The surface this binder covers on its target, a HicA-family addiction module toxin from Actinomycetes, is made of strands, the short loop between them, a second loop and one spot on a helix. It mixes acidic side chains and exposed backbone with a few hydrophobic residues.

Target sequence: MVSEEPTRSIIKRLKHASFTPTDAKGSHTKWTHRSGVSVTIPDGHRVISPGVVRQVNNAIEQSQRNQ

Starting binder, a nanobody: EVQLVESGGGLVQPGGSLRLSCAASGFTVSDYIMSWVRQAPGKGLEWIGRIKIYGLPFYNPSLKSLVTISRDNSKNTLYLQMNSLRAEDTATYYCARDYTRGGTGGPGDLGALGYWGQGTTVTVSS

Folding the sequences together gives this model.
């Protein structure tokens, strides 16, 4: 079970996990790992919903399995 | 009243560096997607890059190695750092704000920019 998380914290976690951001339309940013794993963040909000937090957690976990 | 005032332009030698400022008033700069755009004499507008609400900068791929966009929220000010300047970088440089807080256009979409400063002129000359 995950709680909502501040957007700035999500960005920091993705950077630490070696995800690279690319610009997207409007209020979204796509984060991609060299393994091919990606997740898109609605960065127009101050906090990220538990559903998206779960997606980020899964993306980071998957990126680490390919080490 | 929404207002954007660029400053810091001037004459610089090739290979030099320059930091431009964009002082914003009438709104909080960190609430909006903000862009830098330039126009060389006799040429069209060229999008340089933008900074999103949480401080992530994104750049025109052709300019990425030359520029850095940053923001100082305590001064409500946007910056453009330019390095290794060449004669072709001679232009008027503008800062501009997206129409909405979250932004309406994709990267490089000048039509999504609703408020523009008057510009500051950079001349790169030996």
């Amino acid at each position: 079970m995950v709680s909502e998380e501040p957007t700035r914290s999500i960005i920091k976690r993705l950077k630490h996990a070696s995800f690279t951001p690319t610009d997207a339309k409007g209020s979204h940013t796509k984060w991609t790992h060299r393994s091919g794993v990606s997740v898109t963040i609605p960065d127009g909000h101050r906090v990220i919903s538990p559903g998206v937090v779960r997606q980020v957690n899964n993306a980071i976990e998957q990126s680490q399995r390919n080490q | 009243e929404v207002q954007l005032v660029e400053s810091g332009g001037g004459l610089v030698q090739p290979g030099g560096s320059l930091r431009l400022s964009c002082a914003a008033s009438g709104f909080t700069v960190s609430d909006y997607i903000m862009s830098w755009v330039r126009q060389a004499p006799g040429k069209g507008l060229e999008w340089i890059g933008r900074i999103k609400i949480y401080g992530l900068p994104f750049y025109n791929p052709s300019l990425k190695s030359l520029v850095t966009i940053s923001r100082d929220n305590s001064k409500n000010t946007l910056y453009l750092q330019m390095n290794s300047l060449r004669a072709e970088d001679t232009a008027t440089y503008y800062c501009a704000r997206d129409y909405t807080r979250g932004g309406t256009g994709g990267p490089g979409d000048l039509g999504a920019l609703g408020y523009w400063g008057q510009g500051t002129t950079v001349t790169v000359s030996s």

All structures and binding outcomes here are computed, not measured. Numbering runs sequentially along each chain and follows no antibody scheme.

Initially, the binder's CDR2 region reaches the strands, helix and second loop, while CDR3 pairs its backbone with the short loop at target Gly26 and Ser27. Each mutant is built on the best design so far and compared with it.

We begin with G102L in CDR3, where the glycine shares a backbone hydrogen bond with target Ser27. Provided G102L is present, the binder's hold is predicted to tighten. Leucine keeps that bond, adds another from its backbone to Ser27 and rests against target Gly44, probably filling space that glycine leaves empty. The substitution is kept.

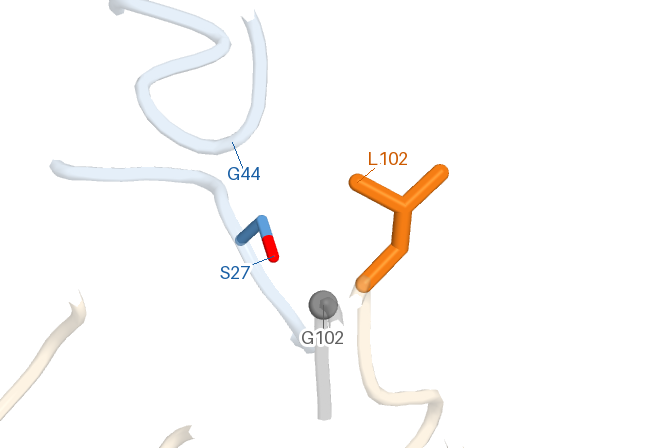
G102L beside target Ser27 and Gly44, with the old residue gray, the new one orange and target residues blue. The close-ups each come from a single predicted structure, whose polar contacts are dashed; only those that persist from model to model count as bonds in the text.

The next mutant combines L56I in CDR2 with G106Q in CDR3. Leu56 lies against target Trp31, while Gly106 grazes target Lys25. This variant is predicted to bind more tightly than the best design so far. Ile56 reaches target Pro21 as well as Trp31, and Gln106 settles against Lys25. Either gain in packing could be responsible, and both substitutions go forward.

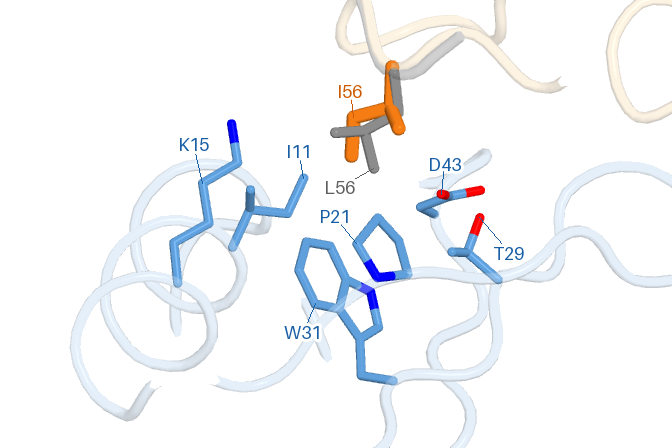
L56I among target Ile11, Pro21 and Trp31.

R50N replaces a CDR2 arginine that forms a salt bridge with target Asp23 and a hydrogen bond to the target's Ala24 backbone. In its presence, modelled binding appears greatly diminished. Asparagine still hydrogen-bonds to Asp23 but loses both original interactions, presumably because it is neutral and short. Arg50 stays.

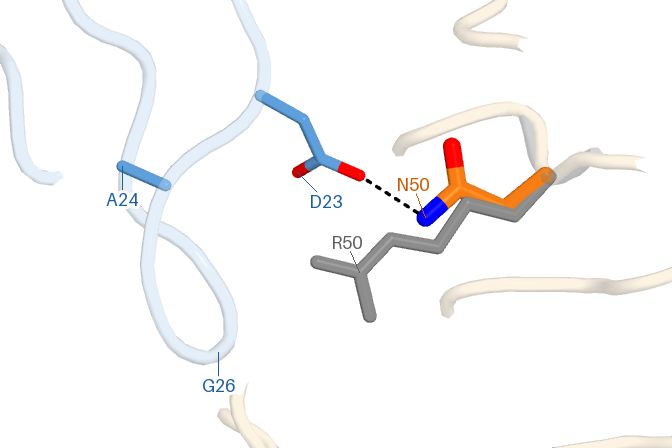
R50N near target Asp23, Ala24 and Gly26.

R50H changes the same arginine, together with F58M, which replaces a CDR2 ring lying across target Pro21, Thr22 and Asp23. For this variant, predicted binding deteriorates sharply, and it is dropped. No reliable complex emerges, so there are no new contacts to help divide the blame.

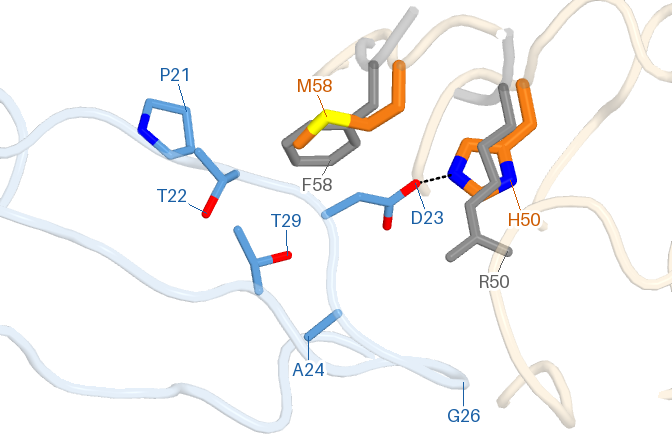
R50H and F58M with target Pro21, Thr22, Asp23 and Ala24.

Now take K52Y with I56F, both in CDR2. Lys52 pairs with target Asp23 and hydrogen-bonds to the target backbone at Ala24, Gly26 and His28; Ile56 touches target Pro21 and Trp31. Provided both are present, the hold is expected to loosen greatly. The binder cannot be placed with confidence. Two added rings may crowd the interface, and neither is kept.

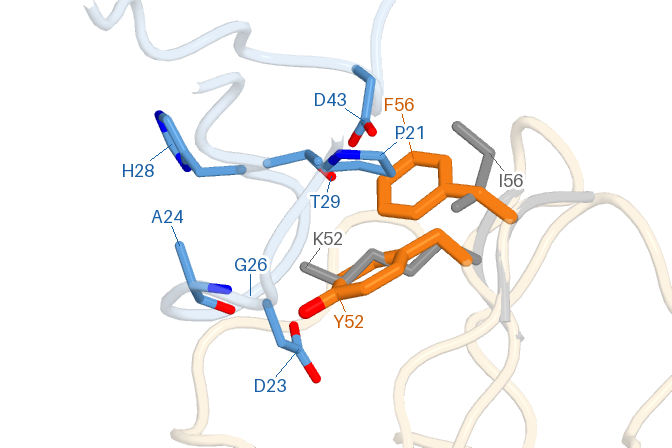
K52Y and I56F, overlaid on the earlier design's pose, near target Pro21, Asp23 and His28.

G105Y alters a CDR3 glycine whose backbone bonds to that of target Gly26. This variant is predicted to bind far less tightly. The bond survives, but binder Lys52 loses its bonds to target Ala24 and Gly26 as other contacts shift. A bulky residue here may disturb how the loop sits, so we retain glycine.

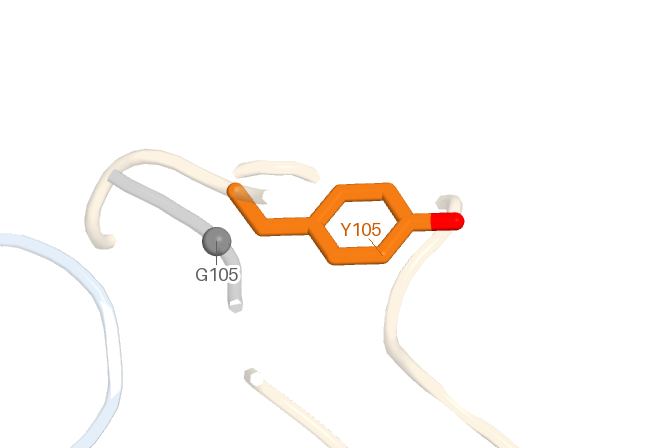
G105Y, with no target residue near enough to draw.

L102Q revisits the leucine that bonds to target Ser27 and leans on target Gly44. In its presence, computed binding appears diminished. Glutamine preserves the hydrogen bonds but loses the Gly44 contact, which suggests that leucine's nonpolar packing matters. Leucine remains.

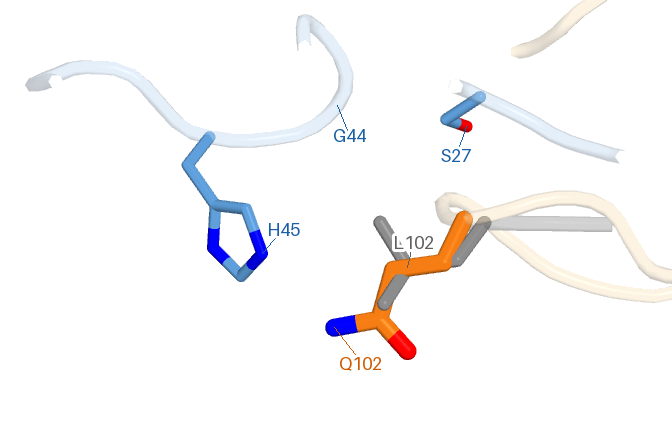
L102Q beside target Ser27, Gly44 and His45.

T104Y and Q106L come together in CDR3, where Thr104 brushes target Lys25 and Gly26 and Gln106 lies along Lys25. For this variant, predicted binding is essentially unchanged. Tyrosine remains peripheral and leucine takes over the Lys25 contact, so this edge seems tolerant. Neither is adopted.

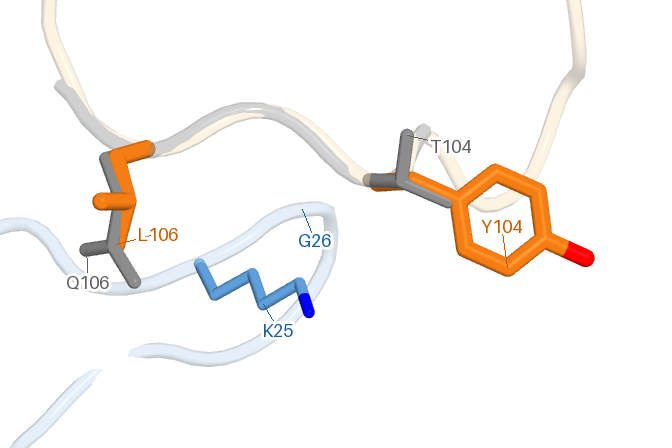
T104Y and Q106L near target Lys25 and Gly26.

R50K with L102V exchanges the arginine at target Asp23 and Ala24, and the leucine at target Ser27 and Gly44. With both present, the hold is predicted to loosen greatly. Lys50 keeps the salt bridge but misses Ala24, valine only skims Ser27, and binder Lys52 loses some backbone bonds. Shorter reach at either position could explain the result. Both are discarded.

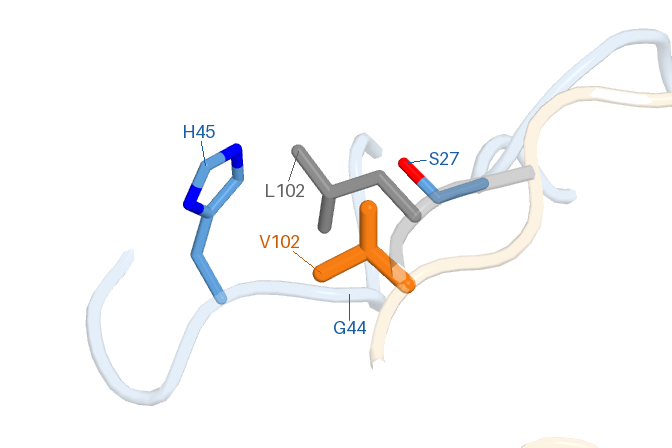
L102V beside target Ser27, Gly44 and His45.

K52Y now appears alone, replacing the lysine that links target Asp23 and the nearby backbone. In its presence, modelled binding appears severely diminished, with no dependable placement of the binder. This substitution is therefore damaging even without I56F, perhaps because tyrosine's long, rigid side chain cannot fit the polar site. Lysine stays.

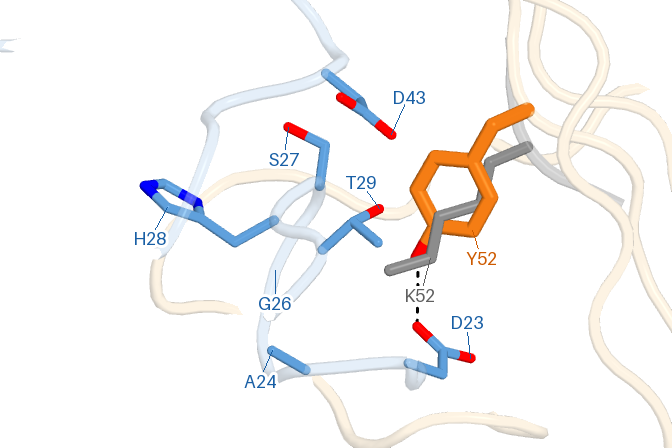
K52Y among target Asp23, Ala24, Gly26 and His28.

The following mutant carries Y54H and G103L. Tyr54 in CDR2 contacts target Thr7, Arg8, Ile11 and Asp43 and bonds to the His45 backbone; Gly103 in CDR3 grazes target Gly26 and Ser27. For this variant, predicted binding deteriorates markedly. Histidine touches only Ile11 and Asp43, hydrogen-bonding to the latter, while leucine makes little contact and binder Lys52 loses some backbone bonds. A polar ring beside Ile11 or a less flexible CDR3 might be at fault. Neither is kept.

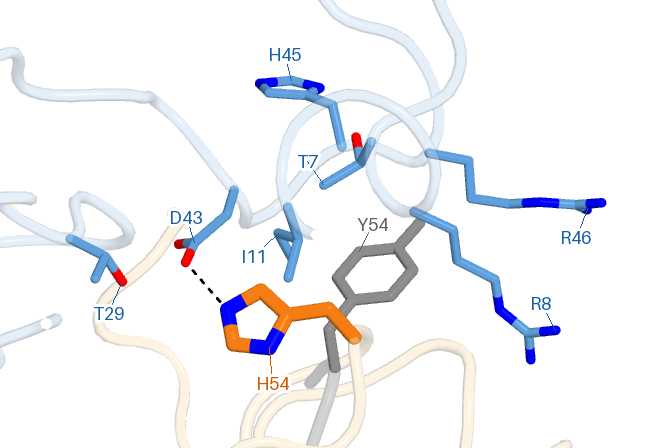
Y54H among target Thr7, Arg8, Ile11, Asp43 and His45.

G105T returns to the glycine paired with target Gly26. This variant is predicted to bind less tightly and is set aside. The backbone bond persists, so the contacts offer no explanation. Since tyrosine also fares poorly, the loop may need glycine's small size or conformational freedom.

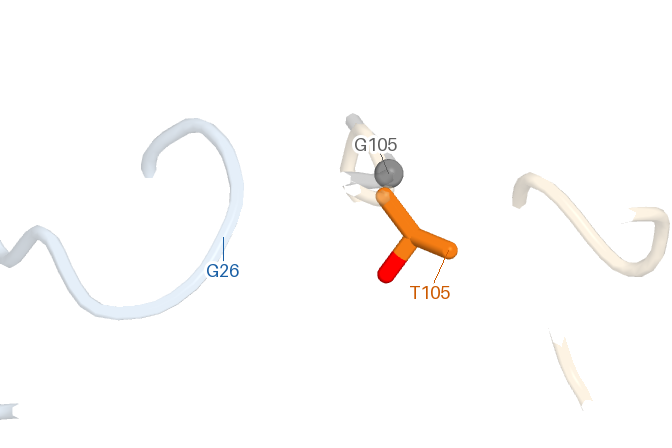
G105T next to target Gly26.

Consider I53H with P107Y. Ile53 in CDR2 lightly touches target Ser27, Asp43 and Gly44, and Pro107 in CDR3 rests on target Asp23 and Ala24. In their presence, computed binding appears much diminished. Histidine gains contacts with Asp43 and Gly44, but tyrosine finds no steady partner, and binder Arg50 and Lys52 both release Ala24. Losing proline may unsettle that region, though its effect is not isolated. The pair is dropped.

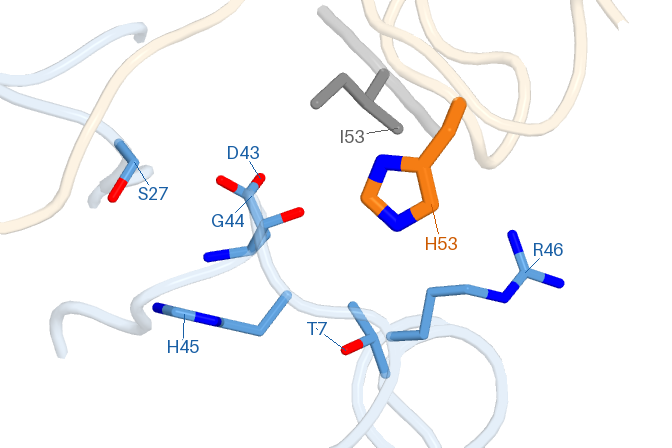
I53H near target Ser27, Asp43 and Gly44.

R50I puts isoleucine in place of the arginine that engages target Asp23 and Ala24. For this variant, predicted binding deteriorates steeply, and no trustworthy complex is found. A hydrocarbon side chain can supply neither polar interaction, which is the likely cause. Arginine is retained.

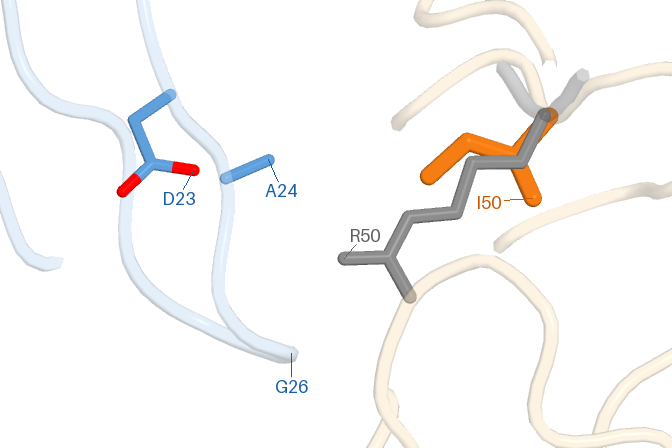
R50I near target Asp23, Ala24 and Gly26.

Y54P replaces the tyrosine spanning target Thr7, Arg8, Ile11, Asp43 and His45. Provided Y54P is present, the hold is predicted to tighten. Proline touches just Ile11 and Asp43, and binder Ile56 leaves target Pro21. However, binder Lys52 gains target Ser27 and Thr29, and binder Ile53 settles against target Gly44. Proline may set CDR2 in a shape that seats these neighbours better, something histidine would not be expected to do. It is carried forward.

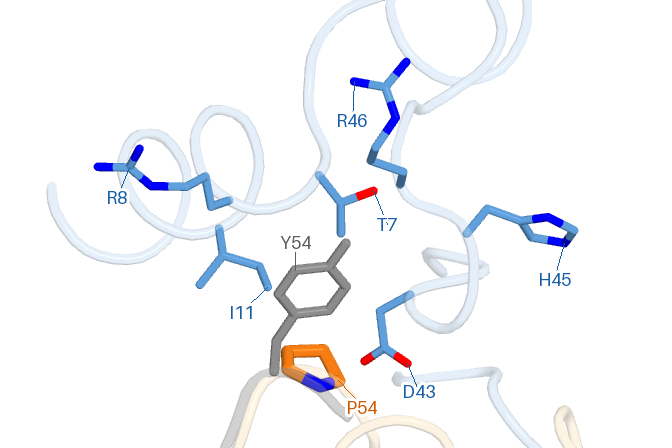
Y54P among target Thr7, Arg8, Ile11, Asp43 and His45.

K52H changes the lysine that now contacts target Ser27 and Thr29 as well as Asp23 and the nearby backbone. In its presence, modelled binding appears about the same. Histidine trades the salt bridge and backbone bonds for hydrogen bonds to target Asp23, Thr29 and Asp43. With Pro54 in place, a compact polar ring can apparently compensate. The design keeps lysine.

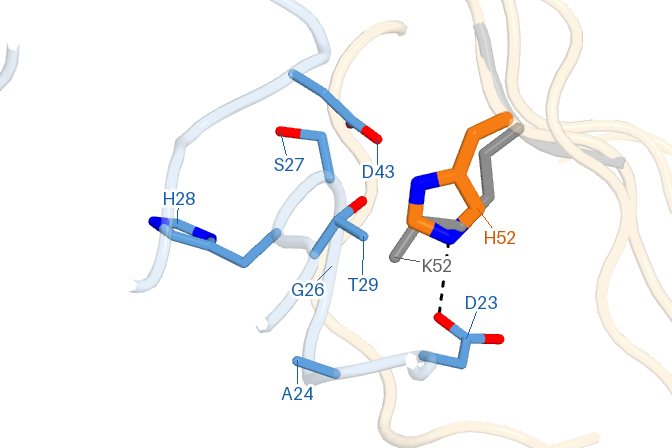
K52H among target Asp23, Ser27, Thr29 and Asp43.

F58L is paired with R101L. Phe58 covers target Pro21, Thr22, Asp23 and Thr29, while Arg101 in CDR3 bonds to the target's Gly44 backbone. For this variant, predicted binding deteriorates greatly, and the binder's position is uncertain. Losing the flat ring, the hydrogen bond or both could account for it. Neither substitution is adopted.

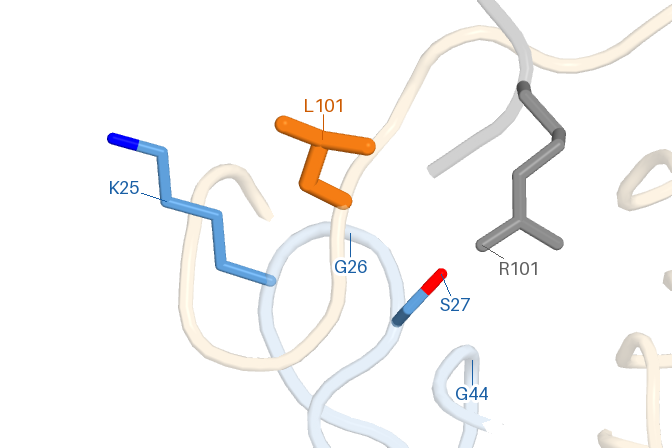
R101L, overlaid on the earlier design's pose, near target Ser27 and Gly44.

The best design overall carries Y54P, L56I, G102L and G106Q. Its interface is modelled with confidence, and it is predicted to bind far better than the starting nanobody.

Final sequence: EVQLVESGGGLVQPGGSLRLSCAASGFTVSDYIMSWVRQAPGKGLEWIGRIKIPGIPFYNPSLKSLVTISRDNSKNTLYLQMNSLRAEDTATYYCARDYTRLGTGQPGDLGALGYWGQGTTVTVSS

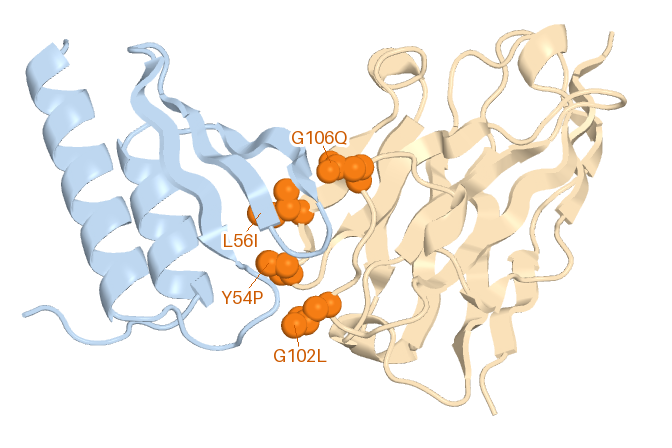
The final complex, with the target pale blue, the binder pale orange and the side chains that differ from the start as orange spheres.

Against this target, the predictions favor a polar core around target Asp23 and the adjoining backbone. Binder position 50 does best with arginine, which offers both charge and reach, and position 52 with lysine or histidine. Around that core, they favor proline at 54 against target Ile11 and Asp43, leucine at 102 against target Ser27 and Gly44, and glycine at 105 beside target Gly26. Binder Ile56 and Gln106 help as a pair, while Phe58, Arg101 and Pro107 seem worth preserving, although that evidence comes only from double mutants. The changes to avoid are short or nonpolar residues at 50, tyrosine at 52, glutamine at 102 and bulky or branched side chains at 105.